Biochemist: The starting design is a 127-residue nanobody against the NAD-dependent 6-phosphogluconate dehydrogenase of Haloferax volcanii.

The target sequence is: MQLGVIGLGRMGRIVVDRVLDAGHEVVAFDLSAEAVAAAADAGAEPADSVADLVDRLGDDKRIWLMVPAGDAVDATLDDLDPHLDGDDVVVDGGNSHFEESVRRAEACSAAYLDCGTSGGPAGAELGFSLMVGGPQWAYDELTPVFDAVATGPDGHGHMGDSGSGHYVKMVHNGVEYALMQAYGEGFELLAEGRYDLDLESVAKTWNNGAVIRSWLLELCEEAFREEGSDLGDVDDHVAGGSTGTWTVQEALEQEVPVPLIYQSLAERFGSRADDRFSRRLANRLRYGFGRHEVARKDD

The nanobody sequence is: QVQLVETGGGLVQPGGSLRLSCTASGFTFSKYAMNWVRQAPGKGLEWLSAISWSGGSTYYADSVKGRFTISRDNAKNTLYLQMNSLQPDDTAVYFCARTTYKENPETGYSTYSFDYWGQGTQVTVSS

Computed backbone of the complex, before any changes:
Amino acid sequence: MQLGVIGLGRMGRIVVDRVLDAGHEVVAFDLSAEAVAAAADAGAEPADSVADLVDRLGDDKRIWLMVPAGDAVDATLDDLDPHLDGDDVVVDGGNSHFEESVRRAEACSAAYLDCGTSGGPAGAELGFSLMVGGPQWAYDELTPVFDAVATGPDGHGHMGDSGSGHYVKMVHNGVEYALMQAYGEGFELLAEGRYDLDLESVAKTWNNGAVIRSWLLELCEEAFREEGSDLGDVDDHVAGGSTGTWTVQEALEQEVPVPLIYQSLAERFGSRADDRFSRRLANRLRYGFGRHEVARKDD
Amino acid sequence: QVQLVETGGGLVQPGGSLRLSCTASGFTFSKYAMNWVRQAPGKGLEWLSAISWSGGSTYYADSVKGRFTISRDNAKNTLYLQMNSLQPDDTAVYFCARTTYKENPETGYSTYSFDYWGQGTQVTVSS
């Protein structure tokens, strides 16, 4: 089939390359001429604008967006919408909040599929896990494209109504936070415990038959191999947290308890602060009622 | 060597119009998307508009849609912003900026960023 792709960053190029390798045709556009030229060198048909891309697609347009989340998605849809009708399909393969995807689906003249995409840059070789929300007929229509982009025939699925794709992806990332925290705590205990262990070897052994095996654990093995069991000079500051925050906010809204996800997010926030006011106060309070000696900063 | 130089700012009465220009040098202008960004007194930066490398796709912030028009002349290495129906709250320093990608290495997703900026030109809309 013929697919338009708008947004040719690293993830958008993976979509282009995989769709071309599956024998489909691609019309590609990006704000950067260099990105368009690179996609053309790979076999895509270059377009010099959104209007030009639309003109090259003909009737029943199928368009995959891989633009940065936020205003860029809305701006791209505004540029597309005068050319779209209800027989067209737009896939948002970006990393938007699910509520924005619901709003966009309601406003878009075409059928709108929100596609949560997991696998990161490894998707070039391995393919992605795709979690798709929106109209069933639009999902079914794009199955040949999802087959090309996904890791295999079970690597994509229709989750439900509009917004459900980005919603399921958001929750996946919340679970990922909790798993990362759990592995981190386990390996810390092993590192600081009573035995002198080769943590690369532990991670490898666990990932070859233990019930906690995972891609995350494979990354733990790699980290210990590259940095050593003490993690060398790797800092304990953990950045990010937006999708984990979204997961916790949704859980609070729905009154669904997610204590492990809550705690993992709190641990990330705590990692960013030194000299915590709460600890200083707790230390001072020990003197106030227990007469314990208070450690002072000048000690 | 990359230079972006804004001109065309000044004082204008409410309801008036101005045309800003940004002359680029030191890079192949026609290969890059370009932007206008402003900073009002005591405020942060506000993105206003973007234009694709060819000039074929244009984008606007809601605050300026219908009033401002971005355009470019790749033969002259010049970016333009036509500003109509100016109001006192349009008073700001206006910058042109070149688009670049900034990739998140963990997720592979990119964000748009600005790697080079002009010095800015002052626009004042008298109350």

How does it sit on the target?

Structural biologist: Every structure and outcome here is computed from a predicted interface, not measured. Numbering is sequential along each chain, with no antibody scheme. The binder's Ala33, Trp53, Tyr59 and Tyr112 gather around Leu31 in a target loop, while its Ser57 and Tyr59 hydrogen-bond to Asp79 on a target helix. In CDR3, Tyr101 hydrogen-bonds to target Asp30, Glu103 forms a salt bridge with target Arg10, and Tyr109 lies against target Met11, Met66, Gly94 and Asn95. This design is our first incumbent, the best so far, from which each variant is made and against which it is judged.

Biochemist: Could A50R/S110T/S113T boost the binder's affinity?

Structural biologist: No, it is predicted to reduce binding slightly. In CDR2, Arg50 reaches target Leu31, which alanine does not, but it sets a charged side chain against a hydrophobic one, plausibly a poor match. In CDR3, Thr110 only grazes target Pro68, and position 113 has no lasting contact either way. The starting design stays.

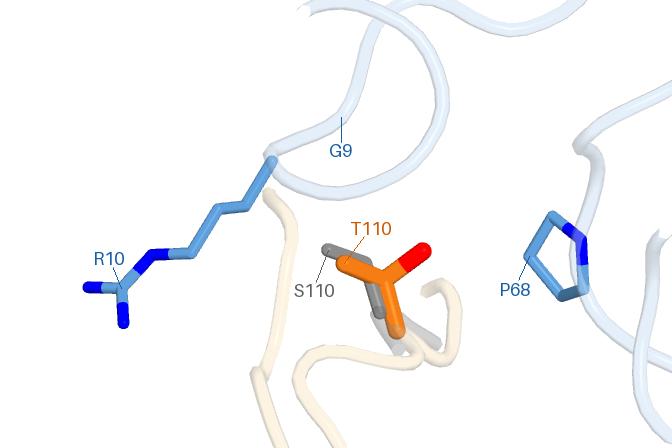
S110T is shown near target Gly9, Arg10 and Pro68, with the old side chain gray, the new one orange and target residues blue. These views use one predicted model apiece and draw its polar contacts as dashes; the text follows the consensus of the predictions, so the two can differ.

Biochemist: Is A50R/T111Y/Y116S expected to enhance or reduce affinity?

Structural biologist: It is expected to reduce it. Binder Arg50 only brushes target Leu31 here. In CDR3, Tyr111 skims target Pro68 just as threonine does, and position 116 stays off the target. These contacts do not explain the decline.

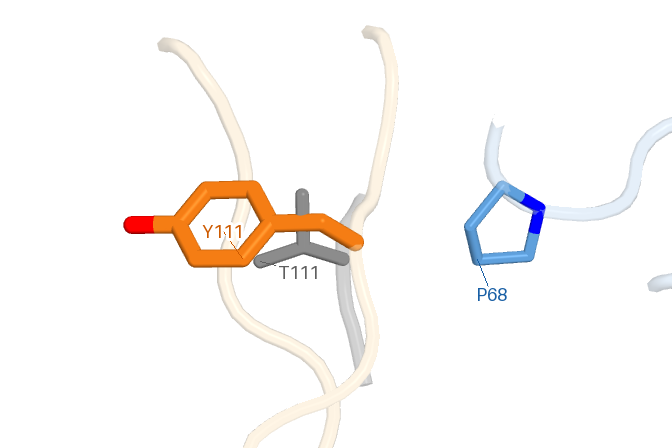
T111Y is shown with target Pro68.

Biochemist: If we introduce A50L/S57T, should we expect the binder to improve?

Structural biologist: Yes, a slight improvement is expected, and this becomes the incumbent. Binder Leu50 adds a hydrophobic contact with target Leu31. Also in CDR2, Thr57 keeps serine's hydrogen bond to the backbone of target Val50 but loses the one to Asp79. Binder Ala33 and Tyr112 lose their packing with target Leu31 and Ala72, respectively. The leucine pairing may outweigh these losses, though the two mutations come together.

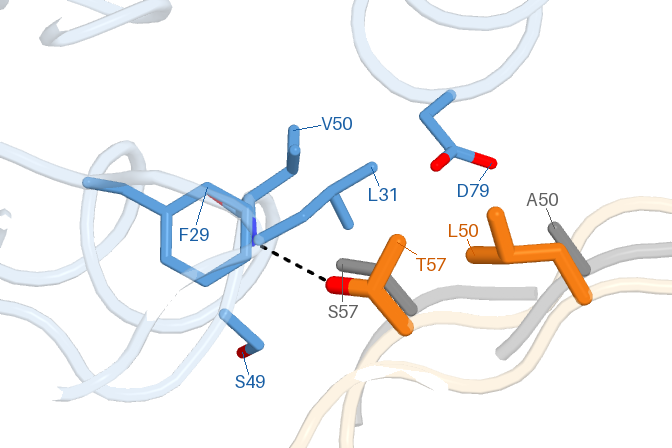
A50L and S57T are shown with target Phe29, Leu31, Val50 and Asp79.

Biochemist: Would S30W/Y112I bind better or worse than the incumbent?

Structural biologist: Neither; the prediction is about the same. In CDR1, Trp30 turns a glancing contact with target Ala33 into real packing, and binder Lys31 gains a salt bridge to target Glu34. In CDR3, the smaller Ile112 keeps target Pro68 but lets go of Leu31. Gains and losses may cancel, and neither mutation is kept.

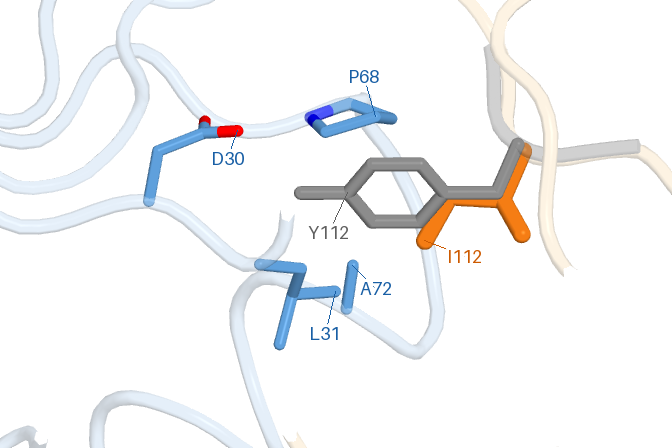
Y112I is shown with target Leu31, Pro68 and Ala72.

Biochemist: Compared with the incumbent, does L50R/T57S/Y101W have improved binding?

Structural biologist: No, predicted binding declines sharply. Binder Arg50 still lies against target Leu31, and Ser57 regains its bond to target Asp79. Binder Trp101, however, loses tyrosine's hydrogen bond and packing with target Asp30 and finds no replacement. That loss and the charge beside Leu31 could both contribute.

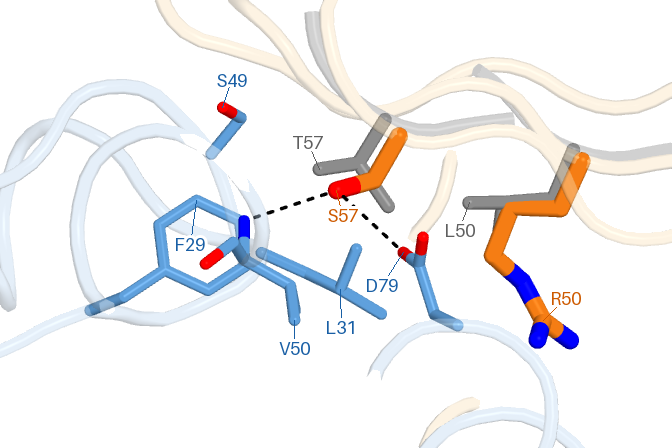
L50R and T57S are shown with target Phe29, Leu31, Val50 and Asp79.

Biochemist: Is binding diminished in the S110W variant?

Structural biologist: Yes, it is predicted to be diminished. Binder Ser110 hardly reaches target Pro68, whereas tryptophan spreads across the target's Gly7, Gly9, Met66, Val67 and Pro68. Binder Lys31 and Trp53 gain contacts too. Yet binder Tyr101 loses its hold on target Asp30, and Glu103 its packing against target Arg10. I infer that the bulky ring unsettles its CDR3 neighbours, which costs more than the added surface returns.

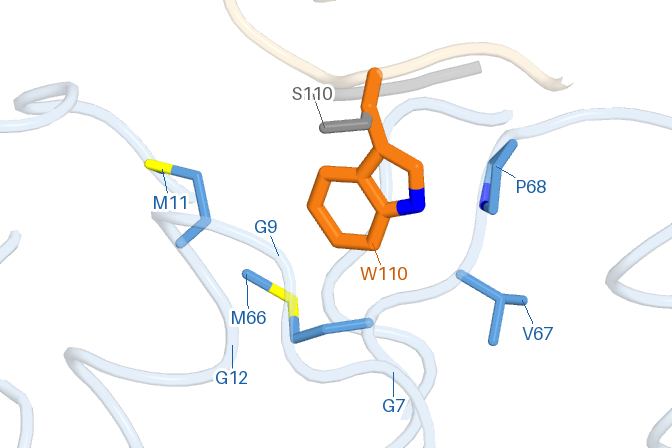
S110W is shown among target Gly7, Gly9, Met66, Val67 and Pro68.

Biochemist: Could T57S/E106F/Y116S boost affinity?

Structural biologist: No, modelled binding stays level. Binder Ser57 and Tyr59 both recover hydrogen bonds to target Asp79, and Tyr112 again meets target Ala72. In CDR3, Phe106 only skirts target Gly120 and Pro121, like the glutamate it replaces, and position 116 remains out of contact. Restoring the Asp79 bonds is not enough in this combination.

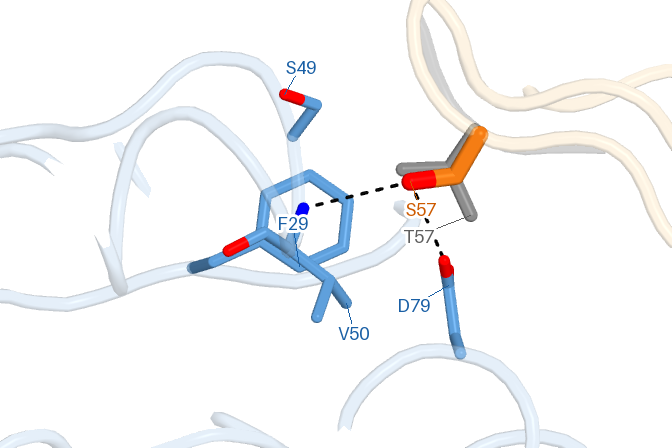
T57S is shown with target Val50 and Asp79.

Biochemist: Is T57S/S110V expected to be affinity-enhancing or affinity-reducing?

Structural biologist: It is expected to be enhancing, so the incumbent is now the starting design plus A50L/S110V. Binder Ser57 and Tyr59 again bond to target Asp79, while Val110 settles against target Pro68, which serine only grazes. A compact hydrophobic group suits a proline ring. Since the same Asp79 bonds bring no net gain in the previous variant, valine is the likelier contributor, although it is not isolated.

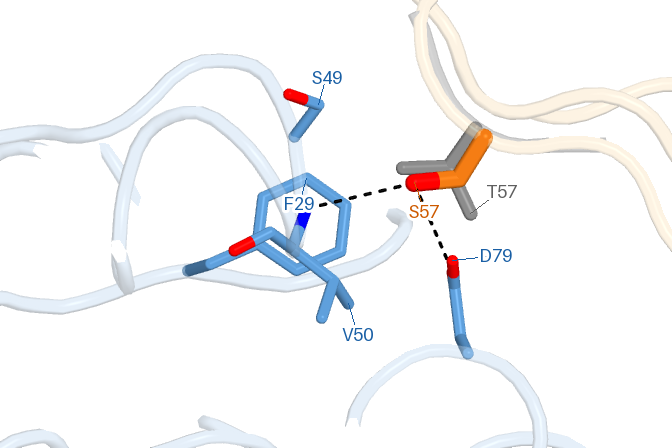
T57S is shown with target Phe29, Ser49, Val50 and Asp79.

Biochemist: If we introduce Y59W, should we expect an improvement?

Structural biologist: No, expect no meaningful change. In CDR2, Trp59 keeps tyrosine's contacts with target Ala75 and Asp79, including the hydrogen bond, and adds Leu31. Binder Tyr101 gains a bond to the backbone of target Ser32, but binder Ser57 loses its bond to Asp79. Either aromatic hydrogen-bond donor seems to serve, and tyrosine stays.

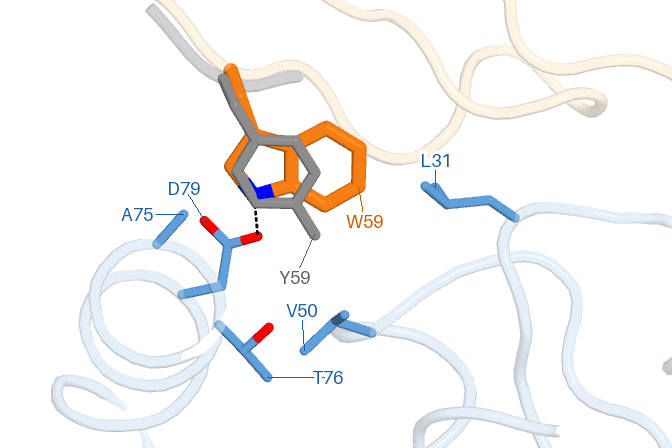
Y59W is shown with target Leu31, Ala75 and Asp79.

Biochemist: Would T58K/Y116V bind better or worse than the incumbent?

Structural biologist: About the same, by prediction. Neither binder position, 58 in CDR2 or 116 in CDR3, engages the target before or after, which may be why changes in charge and size pass unnoticed.

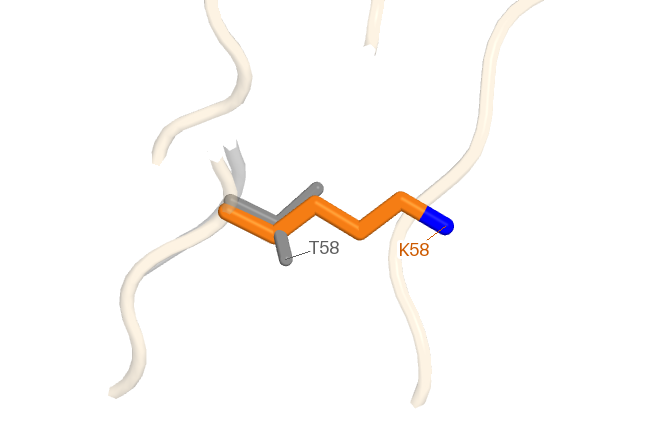
T58K is shown with no target residue close enough to draw.

Biochemist: Does Y101F/V110R/T111I improve on the incumbent?

Structural biologist: No, computed binding is on a par. Lacking the hydroxyl, binder Phe101 gives up target Asp30 and rests on Leu31 and Ser32. Binder Arg110 leaves target Pro68 for Gly9 and forms a salt bridge with Asp30, while Ile111 loses a faint touch on Pro68. The aspartate has changed partners in what looks like an even trade, and the incumbent stands.

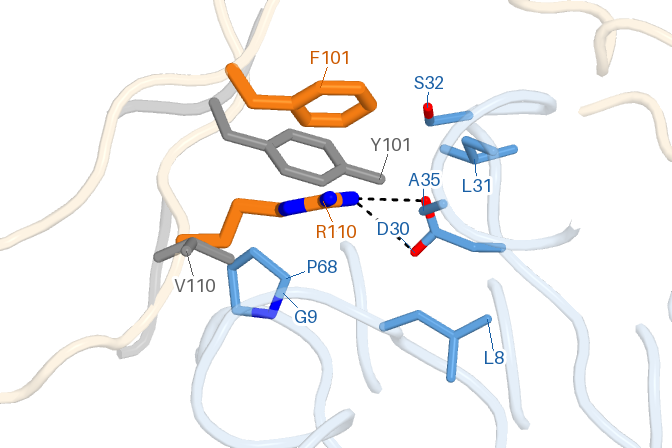
Y101F and V110R are shown with target Gly9, Asp30, Leu31, Ser32 and Pro68.

Biochemist: Is binding diminished in V110M/S113T/Y116V?

Structural biologist: Yes, the prediction is weaker binding. Binder Met110 exchanges valine's packing on target Pro68 for Gly9, and binder positions 113 and 116 stay clear of the target. Methionine thus shifts much as arginine does but cannot form the salt bridge, so the loss may go uncompensated.

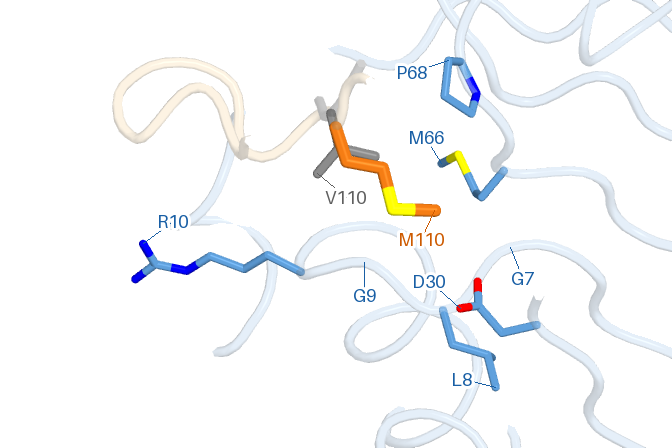
V110M is shown with target Gly9, Asp30 and Pro68.

Biochemist: Could T99L/E106W/V110R/S113T boost affinity?

Structural biologist: Yes, a slight boost is predicted, and all four CDR3 mutations enter the incumbent. Leu99 reaches target Leu31, which threonine does not. Trp106 trades a marginal position by target Gly120 and Pro121 for a helical patch, bonding to target Glu176 and covering Leu216 and Leu219. Arg110 again leaves Pro68 for target Gly9 and Asp30, as binder Tyr101 comes away from that aspartate. Thr113 makes no stable contact. No single mutation can claim the gain.

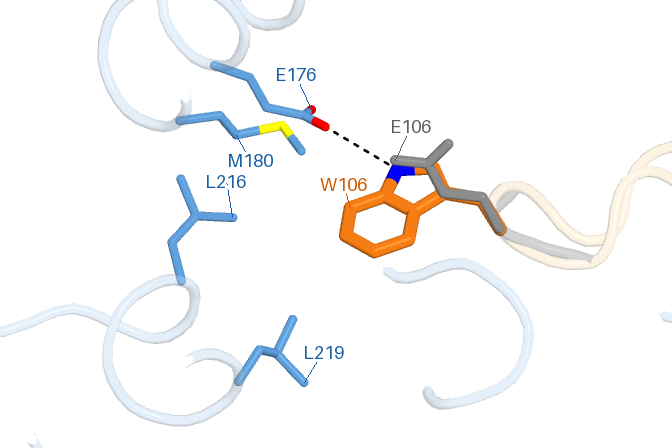
E106W is shown with target Glu176, Met180, Leu216 and Leu219.

Biochemist: Is Y101F alone expected to enhance or reduce affinity?

Structural biologist: It is expected to do neither. Binder Tyr101 now only brushes target Ser32, whereas phenylalanine lies against both Leu31 and Ser32. Against that, the backbone bond between binder Lys31 and target Ala33 disappears, as do Glu103's packing on target Arg10 and Trp106's bond to target Glu176. The changes appear to balance, so tyrosine remains.

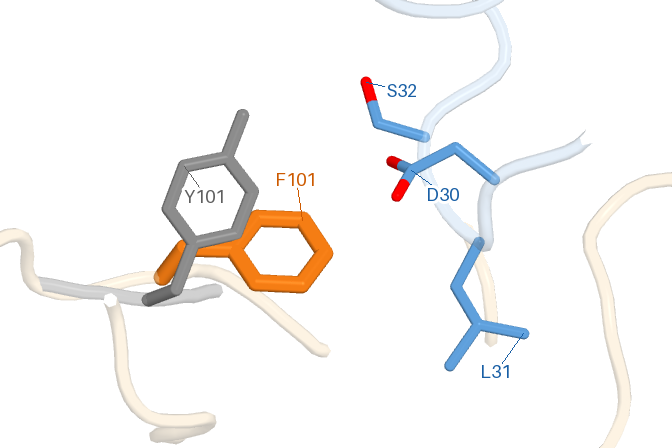
Y101F is shown with target Asp30, Leu31 and Ser32.

Biochemist: If we introduce A33S/Y101F, should we expect the binder to improve?

Structural biologist: Yes, expect a slight improvement, and both mutations are carried forward. In CDR1, Ser33 replaces alanine's faint contact with a hydrogen bond to the backbone of target Leu31. Binder Phe101 packs as it does alone, Trp53 gains target Val36, and Lys31 again loses its backbone bond. Because Y101F alone is neutral, the gain points to serine, whose small hydroxyl suits an accessible loop backbone.

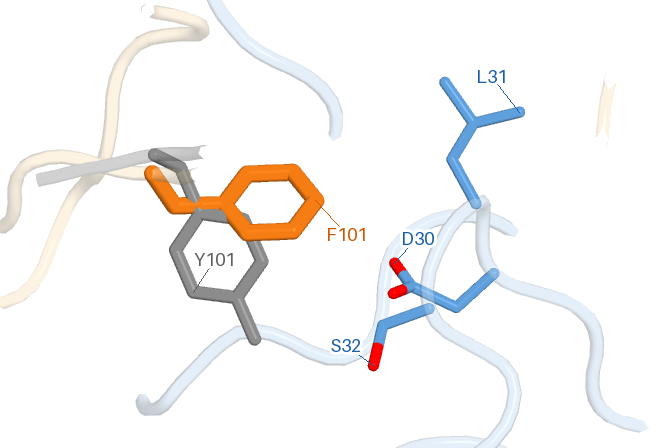
Y101F is shown beside target Asp30, Leu31 and Ser32.

Biochemist: Would S33A/W106K bind better or worse than the incumbent?

Structural biologist: Slightly worse, as modelled. Binder Ala33 still touches target Leu31 but has no hydroxyl for its backbone. Binder Lys106 abandons target Glu176, Met180, Leu216 and Leu219 and hovers by Gly120 and Pro121. Either loss could be responsible.

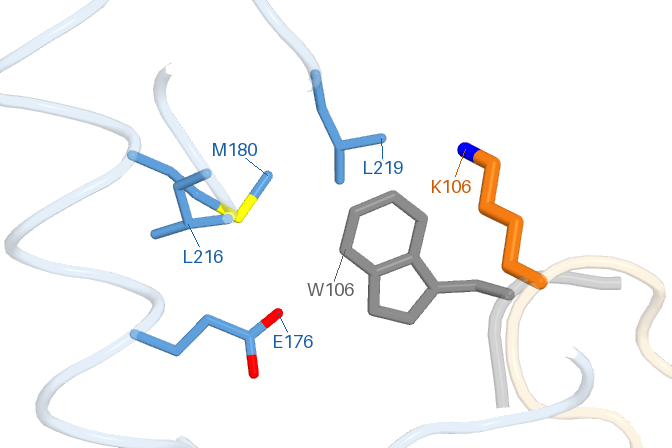
W106K is shown with target Glu176, Met180, Leu216 and Leu219.

Biochemist: Compared with the incumbent, does S33A/W106E/Y109W bind more tightly?

Structural biologist: No, predicted binding declines slightly. Binder Ala33 again forfeits the backbone bond, and Glu106 leaves the helical patch. Binder Trp109 keeps tyrosine's packing on target Met11, Met66, Gly94 and Asn95, but loses the hydrogen bond to the backbone of target Gly93. The three effects cannot be separated here.

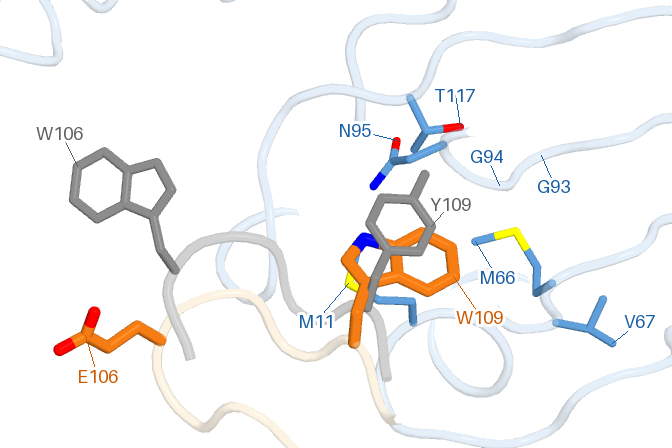
Y109W and W106E are shown with target Met11, Met66, Gly93, Gly94 and Asn95.

Biochemist: Is binding diminished in W106E/Y116V?

Structural biologist: No, it is predicted to be about level, and the incumbent stays. Binder Glu106 gives up the whole helical patch for a light touch on target Gly120 and Pro121, while position 116 remains uninvolved. The contacts do not explain why this costs so little. It suggests that Trp106 matters less than it appears to, and that the previous two declines owe more to their shared S33A.

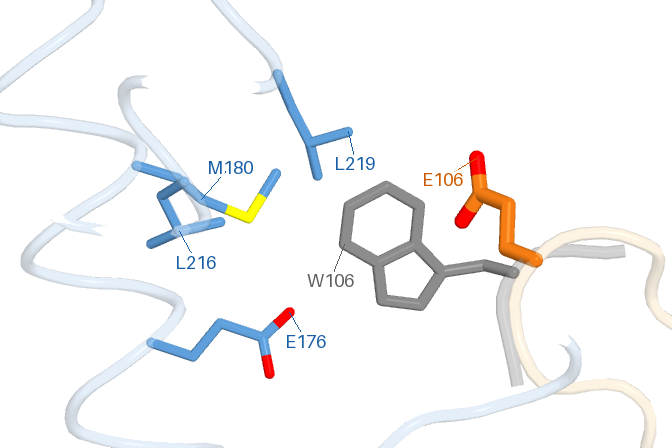
W106E is shown with target Glu176, Met180, Leu216 and Leu219.

Biochemist: Which design is best overall?

Structural biologist: The one carrying A33S/A50L/T99L/Y101F/E106W/S110R/S113T, with position 57 back at serine. Its interface is confidently modelled, and it is predicted to bind far better than the start.

Its sequence is: QVQLVETGGGLVQPGGSLRLSCTASGFTFSKYSMNWVRQAPGKGLEWLSLISWSGGSTYYADSVKGRFTISRDNAKNTLYLQMNSLQPDDTAVYFCARLTFKENPWTGYRTYTFDYWGQGTQVTVSS

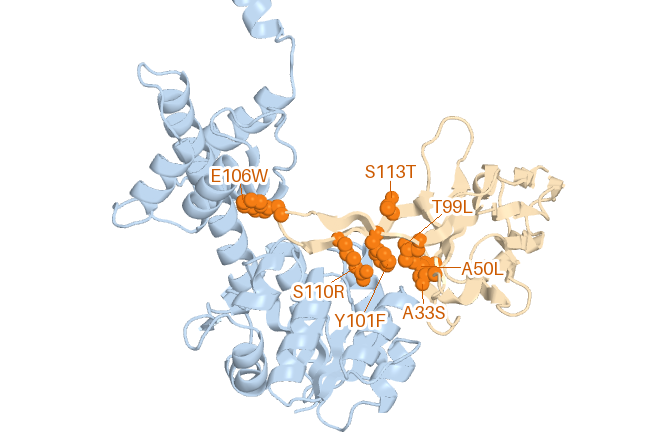
The final complex is shown with the target pale blue, the binder pale orange and side chains that differ from the start as orange spheres.

Biochemist: So what does this target want from a binder?

Structural biologist: The predictions favor surrounding target Leu31 with hydrophobic side chains, here the binder's Leu50, Trp53, Leu99, Phe101 and Tyr112, while a small donor, Ser33, bonds to its backbone. Target Asp30 seems to want a polar partner, either binder Tyr101 or Arg110. Binder position 110 does best with valine against target Pro68 or arginine reaching that aspartate, and position 59 accepts either tyrosine or tryptophan facing target Asp79. The binder's Trp53, Glu103 and Tyr109 hold their places in the final interface, though none is varied alone.

The predictions argue against tryptophan at binder position 110. Less directly, since they occur only in combinations, they also disfavor methionine there, arginine at 50 and tryptophan at 101. Binder positions 58, 113 and 116 offer no steady contact, and even the well-packed Trp106 appears replaceable, so an added contact is not in itself a predicted gain.